# Mutating a nanobody against a Vibrio Hpt domain-containing protein

The target was an Hpt domain-containing protein from Vibrio.

Target sequence: MHSELVSEEVLQQMLKDMGPEILPMLIDNYLEESNTRLAAIYQAMDEGDYKTLEFESHTLGSTALALGNIPLGQLARKIEGLCLQNQAQATIELKQELLDIAQPSLTAIQQRLTQGFTSL

Starting nanobody, numbered sequentially along the chain: QVQLQESGGGLVQAGDSLRLSCAASGRTDGIRLMGWFRQAPGKEREFVAGIRWRGGSTHYADFVKGRFTISRDNVKNTVYLQMNSLKPEDTAVYYCAAPFLFFLPLSDDLEFYWGQGTQVTVSS

Co-folded model of the target and the binder:
Amino acid sequence: MHSELVSEEVLQQMLKDMGPEILPMLIDNYLEESNTRLAAIYQAMDEGDYKTLEFESHTLGSTALALGNIPLGQLARKIEGLCLQNQAQATIELKQELLDIAQPSLTAIQQRLTQGFTSL
Amino acid sequence: QVQLQESGGGLVQAGDSLRLSCAASGRTDGIRLMGWFRQAPGKEREFVAGIRWRGGSTHYADFVKGRFTISRDNVKNTVYLQMNSLKPEDTAVYYCAAPFLFFLPLSDDLEFYWGQGTQVTVSS
Repeated sequence: MHSELVSEEVLQQMLKDMGPEILPMLIDNYLEESNTRLAAIYQAMDEGDYKTLEFESHTLGSTALALGNIPLGQLARKIEGLCLQNQAQATIELKQELLDIAQPSLTAIQQRLTQGFTSL
Repeated sequence: QVQLQESGGGLVQAGDSLRLSCAASGRTDGIRLMGWFRQAPGKEREFVAGIRWRGGSTHYADFVKGRFTISRDNVKNTVYLQMNSLKPEDTAVYYCAAPFLFFLPLSDDLEFYWGQGTQVTVSS
């Protein structure tokens, strides 16, 4: 019905735009890249590598929002926003929140992928 | 920002082979997968094959059943569709497509990058 971690409305629009064969491939690629990207984000926060943090948070935010991982995408946008405002050291305050929602978000969309997509 | 150009279509006899090419140009560093679709007259566009840019894993529509092979050339930013054992029902315009994953807005404009299409005609 509703999932706070994955928006079915966004996925249905993406299904309409991409088709039932391409969307699973996009989600697979997103899952693989997001695990690597999250690791880079955590490391960048710990090391103060704010240029990497900005780039990786931007990309995570854009792809998560496009595929319906809305809470994850919004948090990544918030992290990116702090970097753009020259407040990147404050992103460490969001690290635990990101840790708490990241894997559940990816798990949720992976579970949705296994249910399959069909045209309505 | 990304341009896709198909080539290699033509008129062939049933049983022949063709190789389609799709060259990507412009801002191609964000491409993560590419695919082929086709549209026969009076029919909806249908998926043919897709390939992930990293790792090269492939997916095929059921009707392909080993007759077509998708591949890529990393140096040329080009994807190929090798079509063997062609049948008259393979007659269609073949389109190359690349979804733009990085740069999809949150708004209502979610799109593939599409090529202009290349005609494949298979006579009996």

Every structure and binding outcome here was computed from models of the complex, and none was measured.

## Design 1: L33A/G50D/H59G/F112G

With L33A/G50D/H59G/F112G, the binder was predicted to bind much more weakly than the starting nanobody, our reference. Let's look at what those side chains had been doing. In CDR1, L33 rested on target M25 and L26. In CDR2, H59 lay against target M25, and G50 grazed it. In CDR3, F112 covered target M18 and I22.

The mutant could not be placed reliably on the target. Stripping side chains from a greasy patch while putting a charge beside it probably cost a great deal, though we cannot divide the blame. The reference stayed.

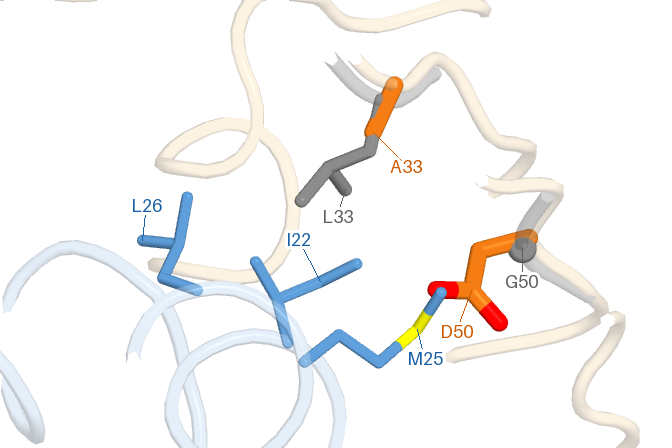
Binder mutations L33A and G50D laid onto the earlier pose near target I22, M25 and L26, with old side chains gray, new ones orange and target residues blue. Dashes in these pictures mark polar contacts in a single prediction; the text counts only contacts that most of the models share.

## Design 2: R32Y/L101N

Predicted affinity fell with R32Y/L101N, and the pair was dropped. Binder R32 had lain against target N29 and E33, forming a salt bridge with the glutamate, while binder L101 had touched target L26, T63 and L67. Tyrosine cannot supply that positive charge, and asparagine is a polar substitute for leucine. Either could have mattered, but there was no trustworthy pose to inspect.

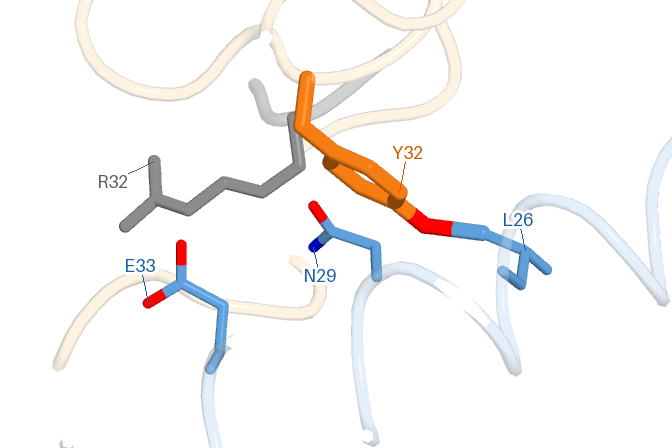
Binder mutation R32Y with target L26, N29 and E33.

## Design 3: F102W

F102W left predicted affinity about where it was. The binder's phenylalanine had rested on target T63, and the larger tryptophan lay against target T59 instead. Elsewhere, binder H59 picked up target E21. This looked like an even trade, and the starting nanobody remained the reference.

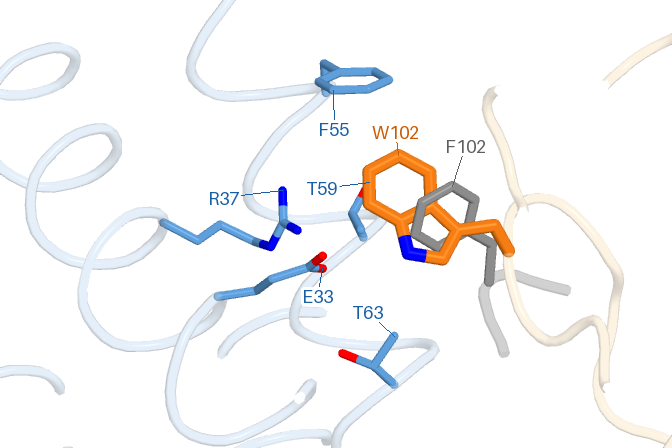
Binder mutation F102W with target E33, R37, F55, T59 and T63.

## Design 4: R32Y/H59S/L110D/F112V

The combination R32Y/H59S/L110D/F112V was predicted to bind worse and was set aside. It again removed the arginine paired with target E33, and it shortened the side chains that had met target M25, M18 and I22. It also put a charged aspartate where binder L110 had touched target M14. Each was a plausible liability, but the modelled placement was too uncertain to show new contacts.

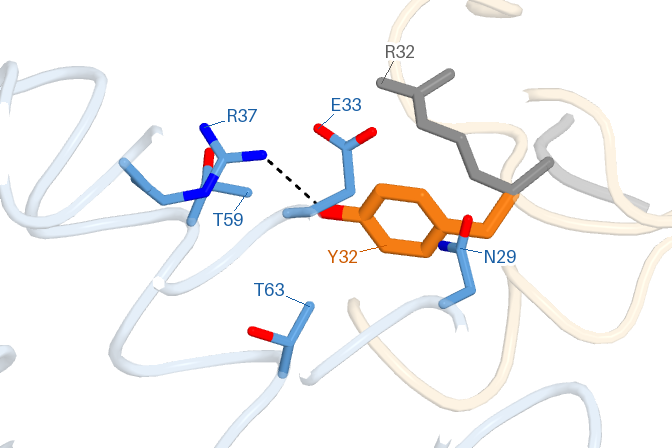
Binder mutation R32Y with target N29, E33, R37, T59 and T63.

## Design 5: L33E/R54K/L101K/L106F

For L33E/R54K/L101K/L106F, predicted affinity fell steeply, so the reference held. Binder R54 had formed a salt bridge with target E32, which lysine could in principle preserve, and binder L106 had made no lasting contact. The likelier culprits were the charges replacing binder L33 and L101, since both leucines had leaned on target L26, and burying a charge against hydrocarbon is expensive. That remained an inference, as no dependable pose emerged.

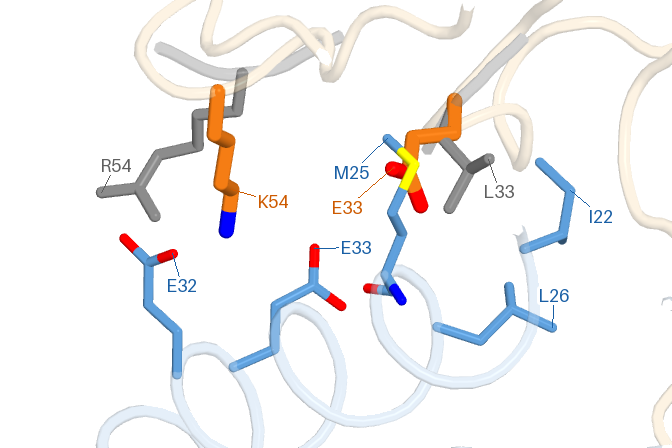
Binder mutations L33E and R54K laid onto the earlier pose, with target I22, M25, L26, E32 and E33.

## Design 6: L33G

L33G alone was predicted to bind more weakly, and it was not kept. Here we could finally pin an effect on binder position 33. Glycine removed the side chain that had met target M25 and L26, and the model no longer settled on a clear pose. Lost hydrophobic packing was a natural explanation, although a more flexible loop may have contributed.

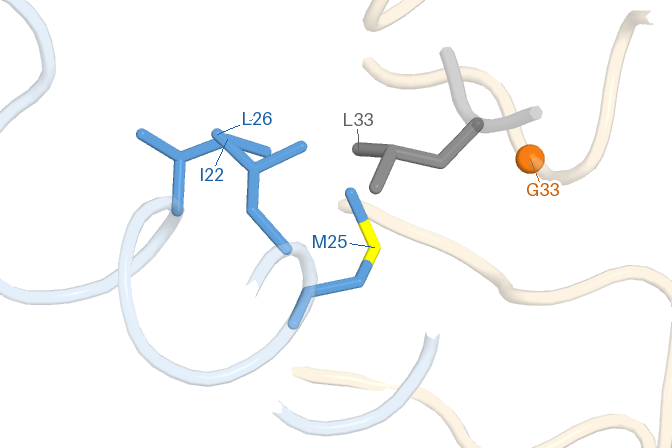
Binder mutation L33G with target I22, M25 and L26.

## Design 7: L33V/L104E

The L33V/L104E design was predicted to bind much more tightly and became the new reference. Valine kept the leucine's contacts with target M25 and L26 and added target I22. The whole pose shifted: binder R52 came against target M25, binder P99 reached target I22, and binder R54 formed a salt bridge with target E33.

Why might a smaller side chain reach more? Perhaps the compact, branched valine let the binder seat more closely on the helical surface. Binder position 104 had no persistent contact as either leucine or glutamate, but an indirect effect was possible, so the credit belonged to the pair.

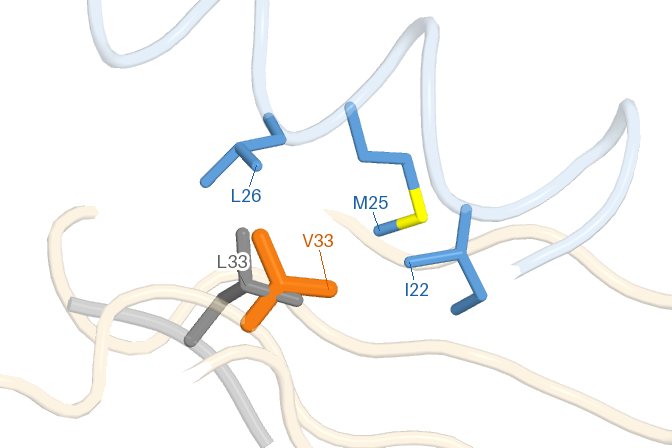
Binder mutation L33V with target I22, M25 and L26.

## Design 8: G35L

G35L was predicted to bind far worse than this reference and was discarded. The binder's glycine had only brushed target I22, whereas leucine pressed against both I22 and M25. But the pose moved, binder V33 lost target I22 and L26, and binder R52 lost target M25. The leucine seemed to act as a wedge, making its own contacts at its neighbours' expense.

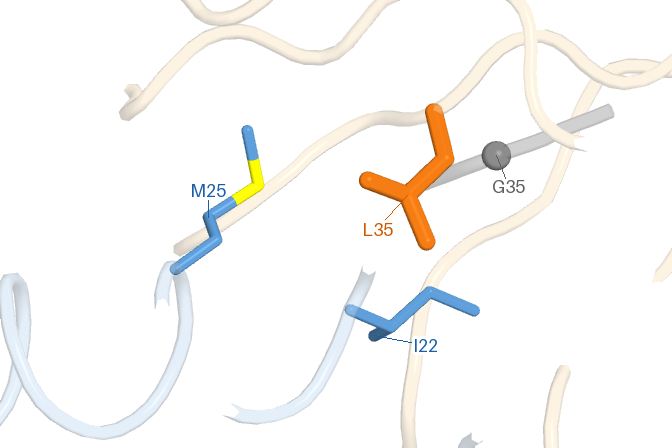
Binder mutation G35L with target I22 and M25.

## Design 9: F112M

Predicted affinity rose with F112M, which was carried forward into the reference. The binder's phenylalanine had touched target D17, M18 and I22, and methionine kept M18 and I22. The salt bridge from binder R54 to target E33 also disappeared, so the contacts alone did not explain the gain. A flexible hydrophobic chain may simply have fitted here better than a rigid ring.

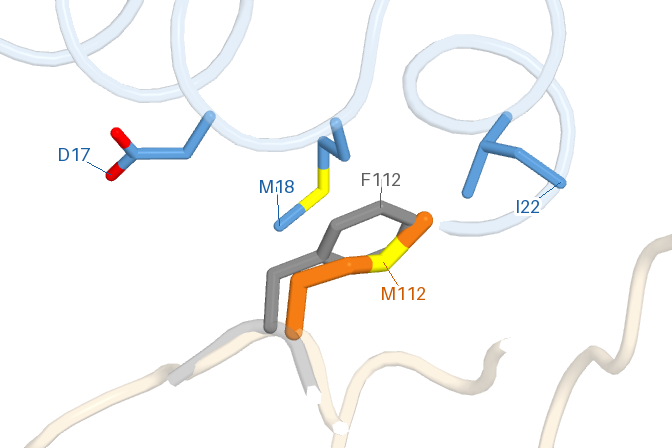
Binder mutation F112M with target D17, M18 and I22.

## Design 10: F103G/E111Q

With F103G/E111Q, predicted affinity was essentially unchanged, and so was the reference. Binder F103 had lain on target T59 and T63 and made a backbone hydrogen bond to target H58, and glycine retained none of this. Binder position 111 went from no regular contact to a light touch on target M18. Unless the glutamine compensated, the phenylalanine's contacts were worth less than they appeared.

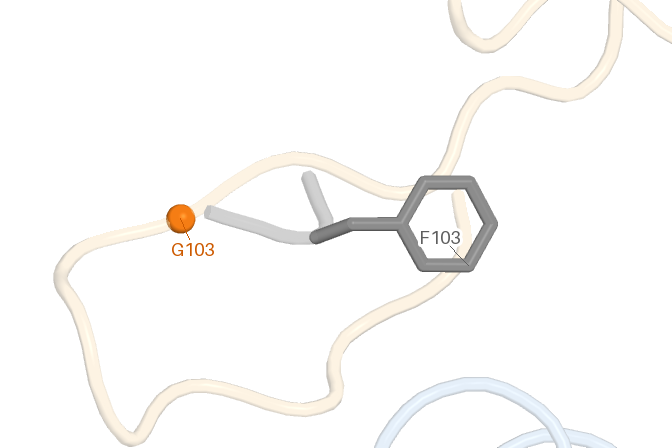
Binder mutation F103G, with the old binder laid onto the new pose and no target residue close enough to draw.

## Design 11: M34A/W53I/G55S/F103G

The design carrying M34A/W53I/G55S/F103G was predicted to bind better, and it took over as the reference with all four mutations. Binder G103 again gave up the contacts with target H58, T59 and T63. Binder positions 53 and 55 had no stable contact before or after, and A34 just grazed target I22, which M34 had not regularly touched. Such contacts offered little explanation. The CDR loops may have adopted more suitable shapes, but no single mutation could be credited.

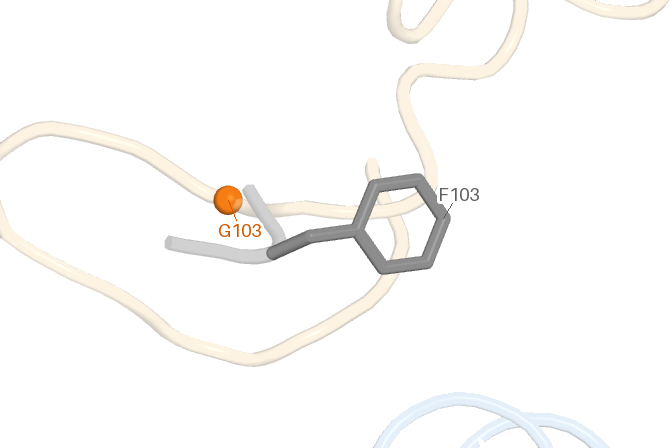
Binder mutation F103G, shown by laying the old binder onto the new pose, with no target residue near enough to appear.

## Design 12: V33I/R54S/P99L/M112F

A large fall in predicted affinity followed V33I/R54S/P99L/M112F, and the design was abandoned. Watch target I22 here. Binder I33 kept target M25 and L26 but lost I22. Binder L99 kept target L26 but lost the proline's contacts with M18 and I22. The binder's framework F37 came away from I22 as well.

Binder F112 still met target M18 and I22, though it reversed an earlier favorable mutation, and position 54 swapped a faint contact with target E33 for faint ones with N29 and E32. Together, the bulkier side chains probably spoiled the close fit around target I22.

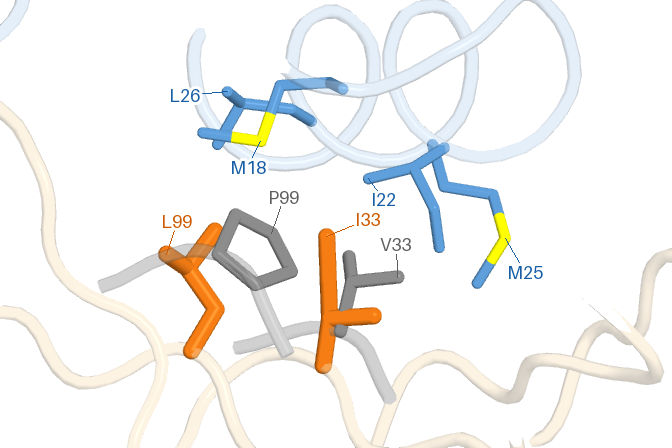
Binder mutations V33I and P99L with target M18, I22, M25 and L26.

## Design 13: H59N

H59N was predicted to bind about as well as the reference, which stayed in place. The binder's histidine had touched target E21 and M25, while asparagine touched only M25. Contact with E21 from this position therefore seemed dispensable.

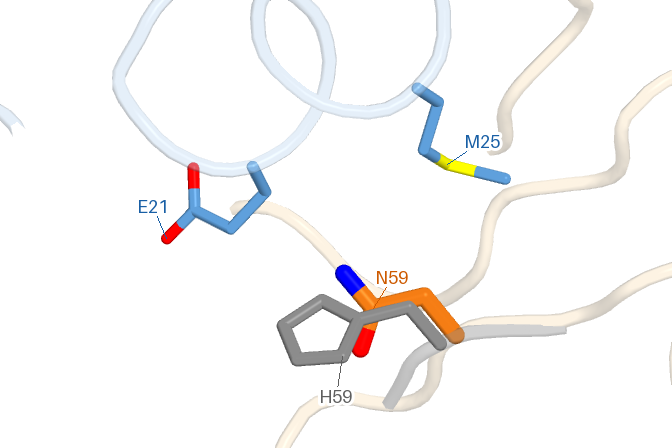
Binder mutation H59N with target E21 and M25.

## Design 14: L101V/L110F

L101V/L110F made no real difference to predicted affinity and was not adopted. Binder L101 had rested on target T63, and the shorter valine only skimmed S62, T63 and A66. At binder position 110, phenylalanine kept target M14 and L26, lost M18, and gained A66 and L67. The gains and losses may have cancelled, or both sites may tolerate some variety among hydrophobic residues.

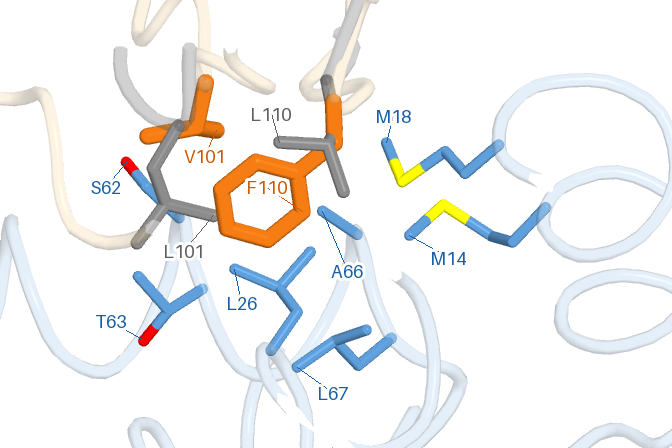
Binder mutations L110F and L101V with target M14, M18, L26, S62, T63, A66 and L67.

## Design 15: R32H/V33M

With R32H/V33M, the binder was predicted to bind much more weakly, and the reference was retained. Binder R32 had touched target N29 and paired with target E33, a job poorly suited to the shorter, mostly neutral histidine. Methionine brought a longer chain to the spot where binder V33 had nestled among target I22, M25 and L26. With no credible pose, lost charge and crowding both remained possible causes.

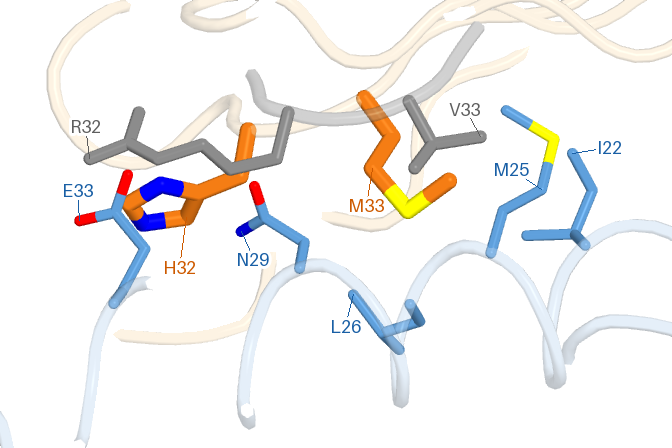
Binder mutations V33M and R32H with target I22, M25, L26, N29 and E33.

## The resulting nanobody and what the target favored

The best overall was design 11, carrying L33V/M34A/W53I/G55S/F103G/L104E/F112M. Its interface was modelled with confidence, and it was predicted to bind far more tightly than the starting nanobody.

Final sequence: QVQLQESGGGLVQAGDSLRLSCAASGRTDGIRVAGWFRQAPGKEREFVAGIRIRSGSTHYADFVKGRFTISRDNVKNTVYLQMNSLKPEDTAVYYCAAPFLFGEPLSDDLEMYWGQGTQVTVSS

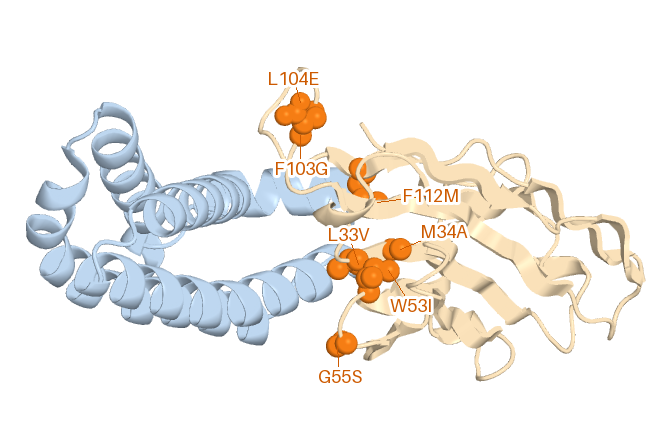
The whole final complex, with the target pale blue, the binder pale orange and side chains that differ from the start as orange spheres.

So what did this target want? The predictions favored a close hydrophobic fit over its helical residues M14, M18, I22, M25 and L26. On the binder, that meant compact V33 and P99, flexible M112, a hydrophobic residue such as leucine or phenylalanine at 110, and framework F37 and F47 against target I22. Beside that patch, the favored designs kept positive charges, with binder R32 paired to target E33 and binder R52 to target E32, although neither arginine was tested alone.

There was latitude at binder position 59, which accepted asparagine, and at 102, which accepted tryptophan, while the ring at 103 could go. The predictions argued against bulk at binder position 35 and against emptying position 33. With less certainty, since the mutations came in groups, they also disfavored replacing R32, enlarging V33 or P99, and putting charges against the hydrophobic patch.